Design review of a nanobody against an IS110-like transposase domain

The target is a Bacteroidota protein annotated as containing a transposase IS110-like N-terminal domain. The sequence used here may be only one domain of that protein.

Target sequence: MRKIHTHAAGIDIGARKIFVGLEGKEVKSFETFTDDLELAADYLIQNNISTVAMEATGVYWIILYNILQERGIDVWLVDGRSTKQSREEKQM

The site is a largely hydrophobic surface formed by a loop, the helix that follows it and a neighbouring strand. The binder is a nanobody (VHH) of 116 residues.

Starting design: QLQLVESGGGLVQAGGSMRLSCAASGSLVIIGSGWHRQAPGKQRELVAAIFEDKTYADDSVKGRFTISRDNTKNTVYLQMNSLKVEDTAVYYCARVTSDGRLRTYWGQGTQVTVSS

Predicted structure:
């Protein structure tokens, strides 16, 4: 296997803030206003993140997703609402 | 693949109402939908979005615009009330699909012109 996504982040979406987790770093929070979500995208780009896993538990994921896709970041849902988490591969 | 057919739009006087529709056809499952607009000289902006039973509306249209959907017709609507001249824009339907990875399909755009 040549290369897989090794620069990934997890994002938890709350009612008033999102929480961005990068490997080896403390969780960083951002407000849910559009300008603040743009700052979150800048933070991800600055840390060479190319893939984001997030929950679709509110409506703000659509706003954040639009921003991320515009920056060329792939976005994956990690949501139990579709009965089970999506798994294209059983292992890493 | 997903095909989108937008309808509605046109010219309306300020204070008036209009409803946009976006019907989707194809085999893909849609998990979220929204409406965007691009006014002359401005960047495209998200106006409203819907996911399950939750909705979002931008502050500039909150209380005036309502997004809704009819799953039996695979259609989303944008009801626009109390229209203002600054609502003049091209409106685009966006439908989001997932097979784990998110993808957006865009409508062709529908002109809405609000005259004073």
């Amino acid at each position: 296997m040549r290369k897989i996504h090794t620069h990934a982040a997890g994002i938890d979406i709350g009612a008033r803030k999102i929480f961005v987790g990068l490997e080896g770093k403390e969780v960083k929070s951002f407000e849910t206003f559009t300008d603040d979500l743009e700052l979150a995208a800048d933070y991800l780009i600055q840390n060479n993140i190319s893939t984001v896993a997030m929950e679709a538990t509110g409506v703000y994921w659509i706003i954040l997703y639009n921003i991320l896709q515009e920056r060329g970041i792939d976005v994956w849902l990690v949501d139990g609402r579709s009965t089970k988490q999506s798994r294209e591969e059983k292992q890493m | 693949q997903l095909q989108l057919v937008e309808s509605g739009g046109g010219l309306v006087q300020a204070g008036g109402s209009m409803r946009l529709s976006c019907a989707a056809s194809g085999s893909l499952v849609i998990i979220g939908s929204g409406w965007h607009r691009q006014a002359p000289g401005k960047q495209r902006e998200l106006v409203a979005a819907i996911f399950e039973d939750k909705t979002y509306a931008d502050d500039s249209v909150k209380g005036r615009f309502t997004i809704s959907r009819d799953n039996t017709k695979n259609t989303v609507y944008l009801q626009m009330n109390s229209l203002k001249v600054e609502d003049t824009a091209v409106y685009y339907c966006a439908r989001v699909t997932s097979d784990g990875r998110l993808r957006t399909y865009w409508g062709q755009g529908t002109q809405v012109t609000v005259s004073s």

All structures and binding effects described here are computed, and none is measured. Numbering runs sequentially along each chain and follows no antibody scheme.

At the start, the binder's CDR2 lies over the target's loop and helix between Ala56 and Ile63, CDR1 reaches Trp61, and CDR3 runs beside the strand from Asp74 to Leu77. Every replacement is made in the binder, and each mutant is compared with the reference, meaning the best design so far.

1. Consider phenylalanine 51 to methionine, which is predicted to worsen binding. In the reference, this CDR2 ring rests against the target's Ala56, Gly58 and Trp61. The mutant has no reliable placement on the target, so its contacts cannot be read. A flexible chain may be a poor substitute for the ring's packing, and Phe51 stays.

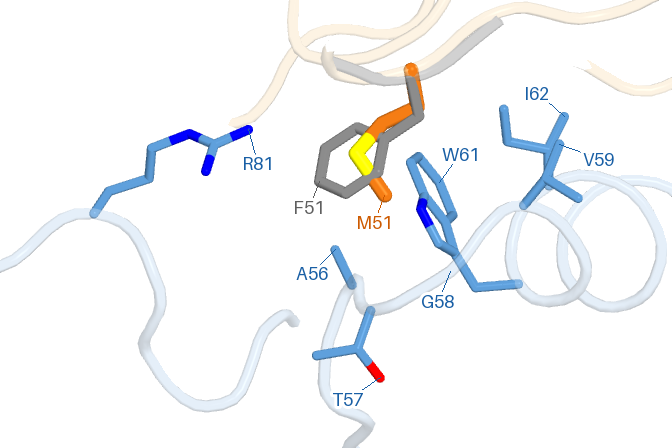
Phenylalanine 51 to methionine, with the old side chain in gray, the new one in orange and target residues, including Ala56, Gly58 and Trp61, in blue. Throughout, dashed lines are the polar contacts of just the one model drawn; only those that persist from model to model count as bonds in the text.

2. With tyrosine 56 to valine included, the binder is expected to track the reference closely. Both side chains at this CDR2 position touch the target's Val59 and Ile63, which suggests that a small hydrophobic group can do the tyrosine's job. The binder's His36 also picks up a contact with target Asn66, without a net benefit. The reference keeps tyrosine.

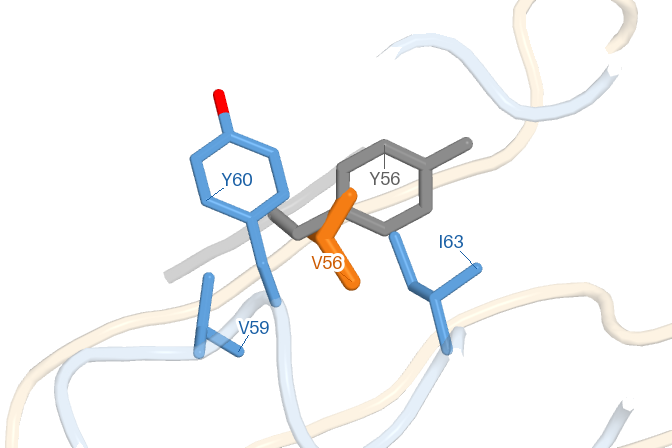
Tyrosine 56 to valine, beside target Val59, Tyr60 and Ile63.

3. When alanine 49 to isoleucine is applied, predicted binding weakens. The alanine's methyl group, in CDR2, sits against target Ile62, and the mutant yields no trustworthy complex. The likely problem is too little room for a larger, branched side chain. Alanine is retained.

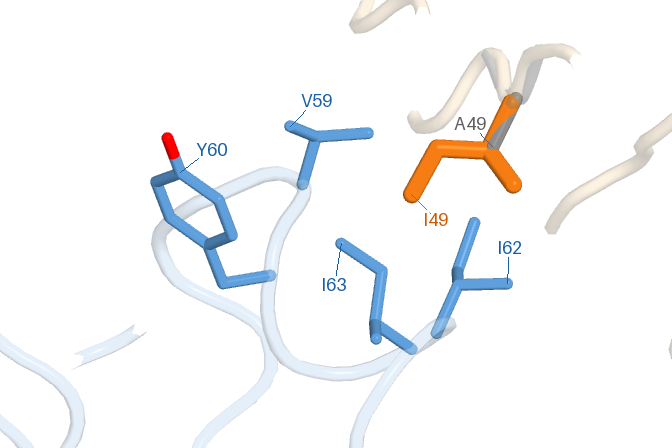
Alanine 49 to isoleucine, laid onto the earlier design's pose near target Ile62 and Ile63.

4. In predicted binding, the leucine 102 to lysine mutant is severely impaired. This CDR3 leucine nestles among the target's Trp61, Tyr65, Val75 and Leu77, and its backbone hydrogen-bonds to that of Val75. The mutant cannot be placed with confidence, plausibly because burying a charge among those hydrophobic groups is costly. Leucine stays.

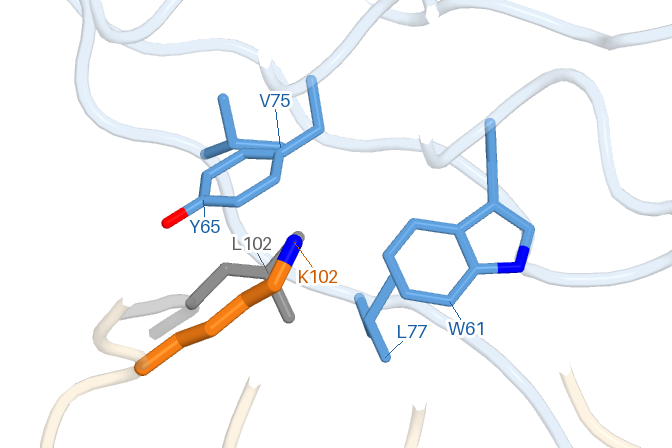
Leucine 102 to lysine, overlaid on the earlier pose among target Trp61, Tyr65, Val75 and Leu77.

5. I'd call isoleucine 31 to alanine a heavy loser for predicted binding. Ile31 is CDR1's link to target Trp61, and without it no dependable binding geometry emerges. Alanine is probably too short to cover the indole ring, so the replacement is dropped.

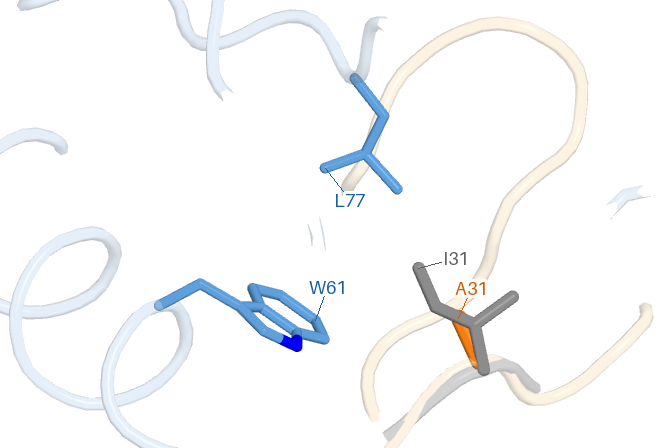
Isoleucine 31 to alanine, overlaid on the earlier pose with target Trp61 and Leu77.

6. In the glycine 100 to isoleucine mutant, the binder's modelled hold on the target is far weaker. Gly100, in CDR3, forms a backbone hydrogen bond with the backbone of target Leu77, whereas the mutant's position is uncertain. A bulky, branched residue may crowd the strand or resist a backbone shape that glycine adopts easily. Glycine is kept.

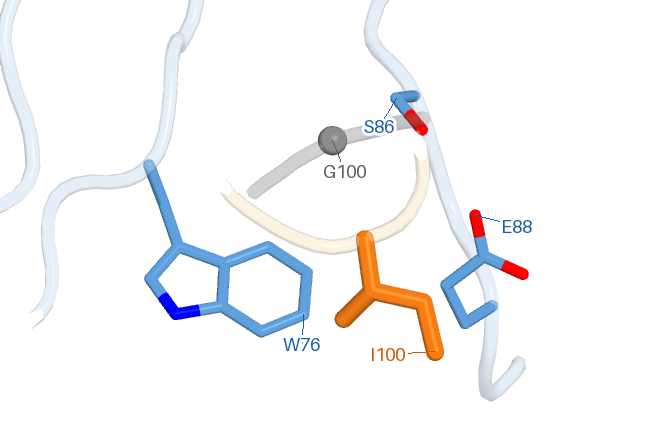
Glycine 100 to isoleucine, overlaid on the earlier pose near target Trp76, Ser86 and Glu88.

7. Consider lysine 54 to aspartate, which is predicted to improve binding. The CDR2 lysine lies against target Gly58, while the aspartate lies against Val59, and the binder shifts on the site. The replacement both shortens the side chain and reverses its charge, and these contacts do not show which matters. This mutant becomes the reference.

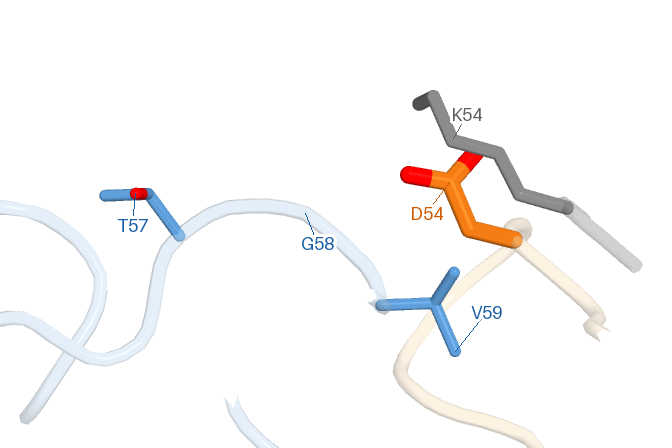
Lysine 54 to aspartate, beside target Thr57, Gly58 and Val59.

8. With glycine 26 to aspartate included, the binder is expected to perform much like the reference. Neither residue at this CDR1 position keeps a steady contact with the target, so the added charge presumably has little to act on. It is not carried forward.

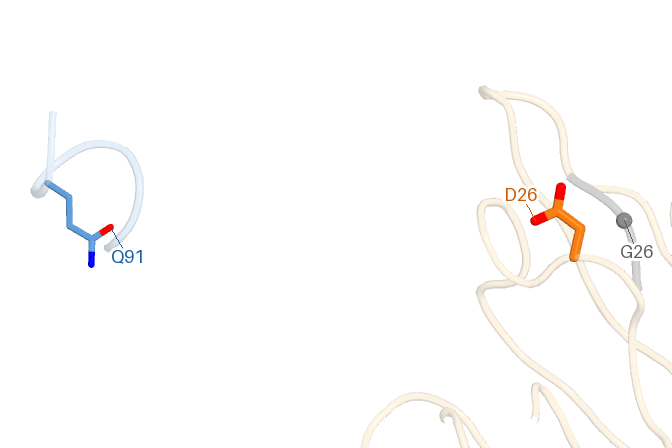
Glycine 26 to aspartate, shown with target Gln91.

9. When isoleucine 50 to leucine is applied, computed binding persists essentially unchanged. Either CDR2 side chain only grazes the target's Val59 and Ile62. Exchanging similar hydrophobic residues at so marginal a contact appears to matter little, and isoleucine remains.

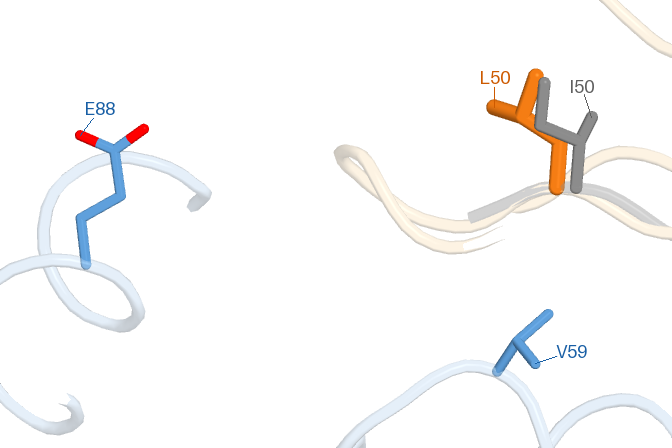
Isoleucine 50 to leucine, shown with target Val59 and Glu88.

10. In predicted binding, the glycine 26 to leucine mutant is about unchanged. The binder settles somewhat differently, but leucine, like aspartate before it, finds no lasting partner on the target. This position seems to lie outside the working interface, and the reference keeps glycine.

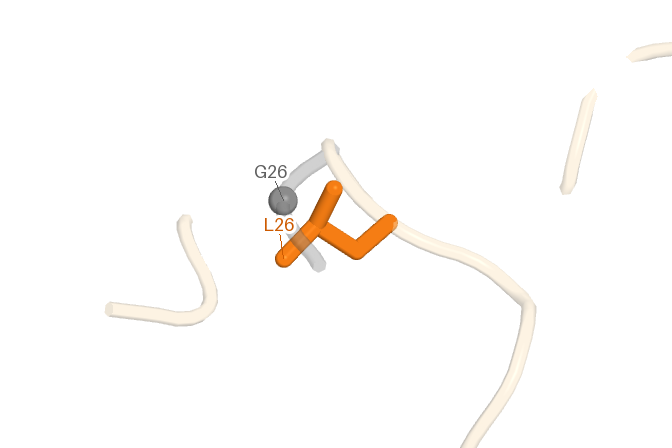
Glycine 26 to leucine, with the old binder laid onto the new pose and no target residue near enough to draw.

11. I'd call tyrosine 56 to tryptophan a winner for predicted binding. Tryptophan preserves the contacts with target Val59 and Ile63 and adds Tyr60, as the binder's orientation adjusts. Its broader ring system probably covers a part of the helix that neither tyrosine nor valine engages. The new reference carries Asp54 and Trp56.

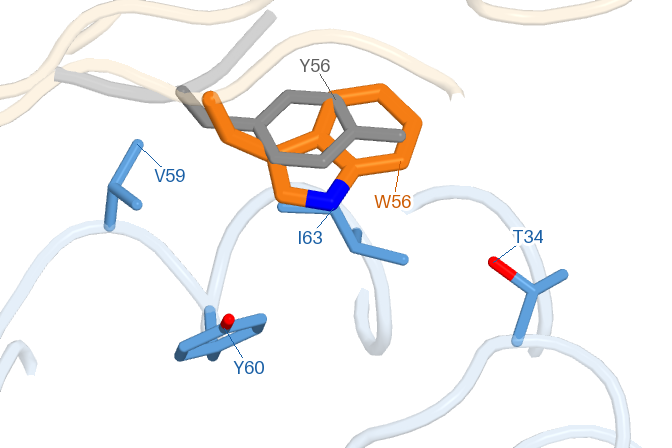
Tyrosine 56 to tryptophan, beside target Thr34, Val59, Tyr60 and Ile63.

12. In the aspartate 58 to leucine mutant, the binder's modelled hold is much the same. This CDR2 position makes no consistent target contact in either form. Elsewhere, the binder's Arg101 regains a salt bridge to target Asp74 that the starting design also has, with no evident advantage. Aspartate stays.

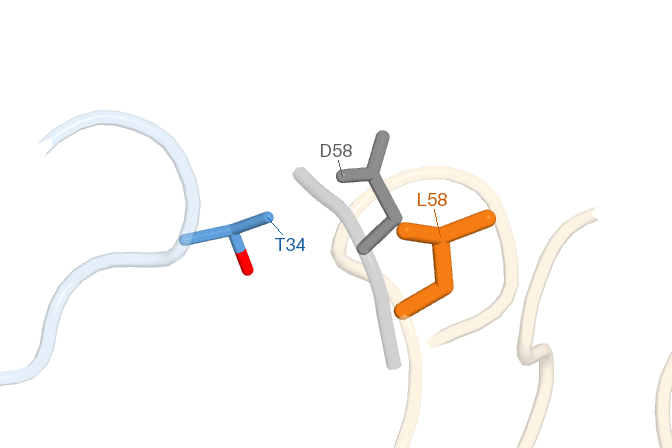
Aspartate 58 to leucine, shown with target Thr34.

13. Consider tryptophan 56 to valine, which is predicted to worsen binding. Valine still meets target Val59 and Ile63 but gives up Tyr60. That valine matches tyrosine in mutant 2 and trails tryptophan here supports the idea that reaching Tyr60 gives tryptophan its edge. Trp56 is retained.

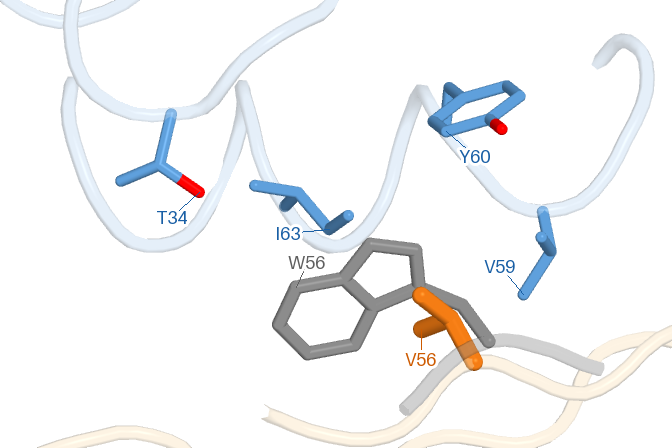
Tryptophan 56 to valine, beside target Val59, Tyr60 and Ile63.

14. With aspartate 54 to asparagine included, the binder is expected to stay level with the reference. In the current reference the aspartate touches target Gly58 and Val59. Asparagine touches only Val59, and the bridge from binder Arg101 to target Asp74 appears again. Since a neutral residue of similar size does about as well, negative charge seems unnecessary here. Asp54 stays.

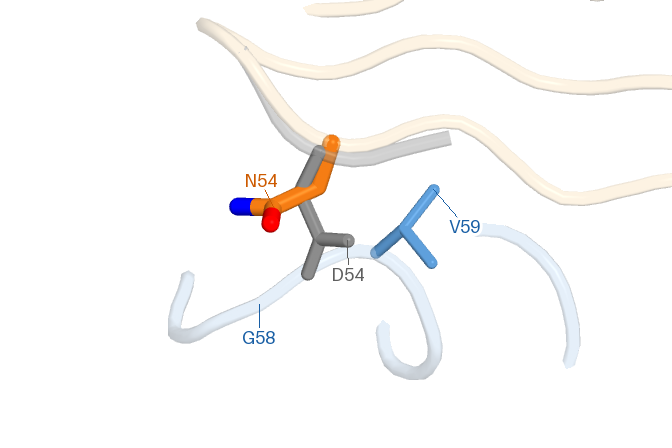
Aspartate 54 to asparagine, beside target Gly58 and Val59.

15. When aspartate 54 to tryptophan is applied, predicted binding weakens sharply. Aspartate fits against target Gly58 and Val59, while the mutant gives no credible bound arrangement. Together with the lysine and asparagine results, this suggests that the space beside the target loop suits a short polar side chain. The reference is unchanged.

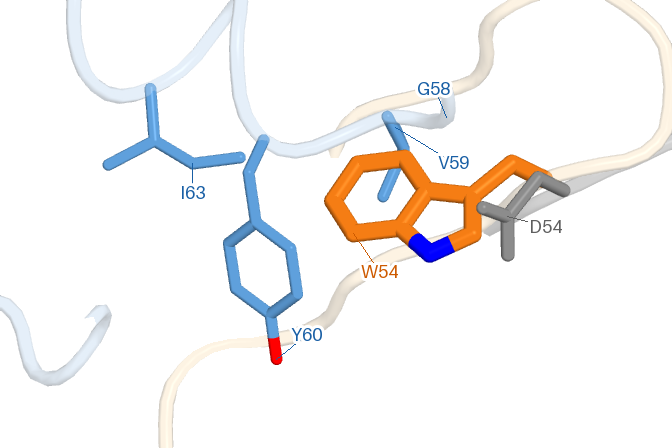
Aspartate 54 to tryptophan, overlaid on the earlier pose near target Gly58, Val59, Tyr60 and Ile63.

16. In predicted binding, the phenylalanine 51 to serine mutant is improved. The ring in this reference contacts target Ala56, Gly58, Val59 and Trp61. Serine loses Ala56, stays against Val59 and Trp61, and hydrogen-bonds to the backbone of Gly58. That bond may explain why serine helps where methionine does not, although methionine is tested in an earlier background. The binder's Arg101 also bridges to target Asp74, but the same bridge accompanies no gain in mutants 12 and 14. Ser51 joins the reference.

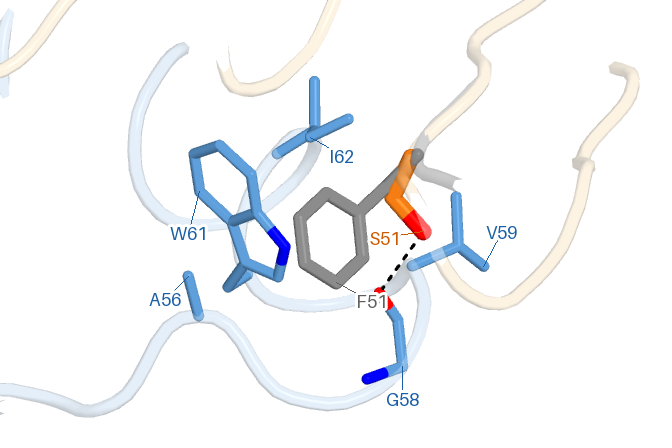
Phenylalanine 51 to serine, among target Ala56, Gly58, Val59 and Trp61.

17. I'd call valine 96 to methionine neutral for predicted binding. The CDR3 valine touches target Trp61 and Tyr65, while methionine touches Ile62 and Tyr65. This looks like an even trade of hydrophobic contacts, and valine is kept.

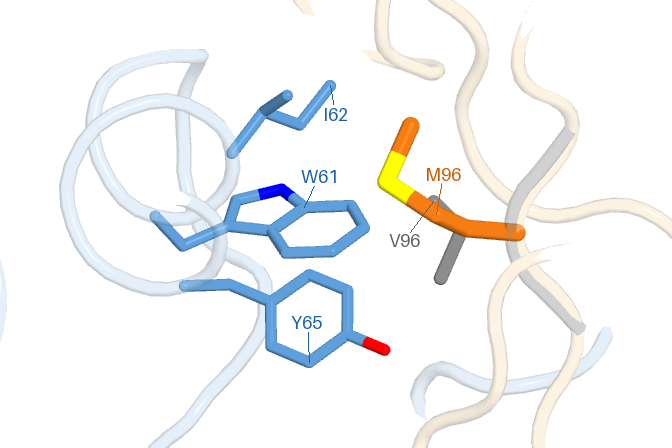
Valine 96 to methionine, with the old binder laid onto the new pose beside target Trp61, Ile62 and Tyr65.

18. In the leucine 102 to tyrosine mutant, the binder's modelled hold is far weaker. Tyrosine retains only target Leu77, losing Trp61, Tyr65 and Val75 along with the backbone bond to Val75. The damage spreads through CDR3: Gly100 loses its backbone bond to target Leu77, Arg101 its salt bridge to Asp74, and Thr104 its backbone bond to Tyr65. The larger ring probably cannot fit where leucine does and displaces the loop. Leucine stays.

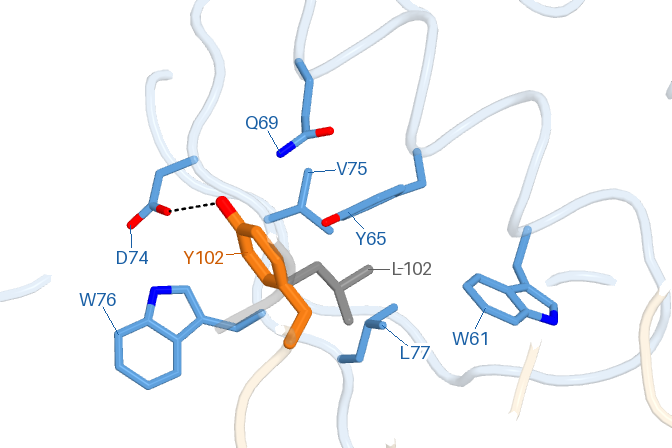
Leucine 102 to tyrosine, shown with target Trp61, Tyr65 and the strand from Asp74 to Leu77.

The best design overall is mutant 16, which combines lysine 54 to aspartate, tyrosine 56 to tryptophan and phenylalanine 51 to serine. It is predicted to bind far better than the starting design, and its interface is modelled with confidence.

Final design: QLQLVESGGGLVQAGGSMRLSCAASGSLVIIGSGWHRQAPGKQRELVAAISEDDTWADDSVKGRFTISRDNTKNTVYLQMNSLKVEDTAVYYCARVTSDGRLRTYWGQGTQVTVSS

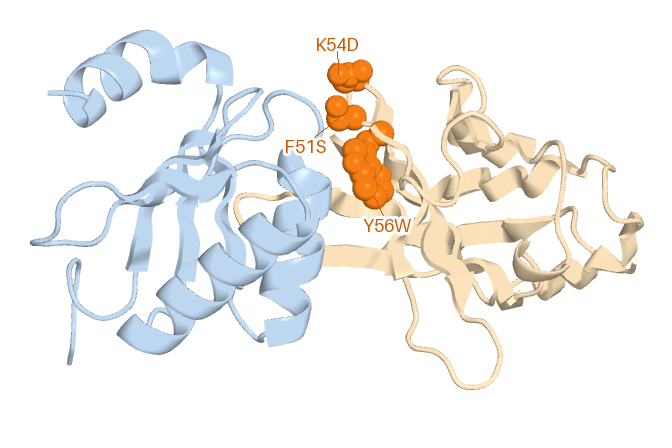
The whole final complex, with the target in pale blue, the binder in pale orange and the side chains that differ from the start as orange spheres.

The predictions favor a binder that pairs with the target's strand and covers its hydrophobic helix. In CDR3, that means glycine at 100 and leucine at 102, bonded to the backbones of target Leu77 and Val75, with the leucine side chain seated against Trp61 and Tyr65. Alongside them, binder Arg101 meets target Asp74 and Trp76, and binder Thr104 hydrogen-bonds to Tyr65 and Gln69, though neither is tested by replacement. Hydrophobic cover comes from binder Ile31 on target Trp61, a small Ala49 on Ile62, the untested framework Leu46 on Ile63, and valine or methionine at 96 on Tyr65.

Against the target loop, the predictions favor small polar residues in CDR2: serine at 51 and aspartate or asparagine at 54. In the final design, binder Asp53 also hydrogen-bonds to the backbone of target Gly58. Bulk is favored at binder position 56, where tryptophan spans target Val59, Tyr60 and Ile63. The replacements tried at binder positions 26, 50 and 58 make little predicted difference. The choices to avoid are lysine or tyrosine at 102, isoleucine at 100 or 49, alanine at 31, tryptophan at 54 and methionine at 51.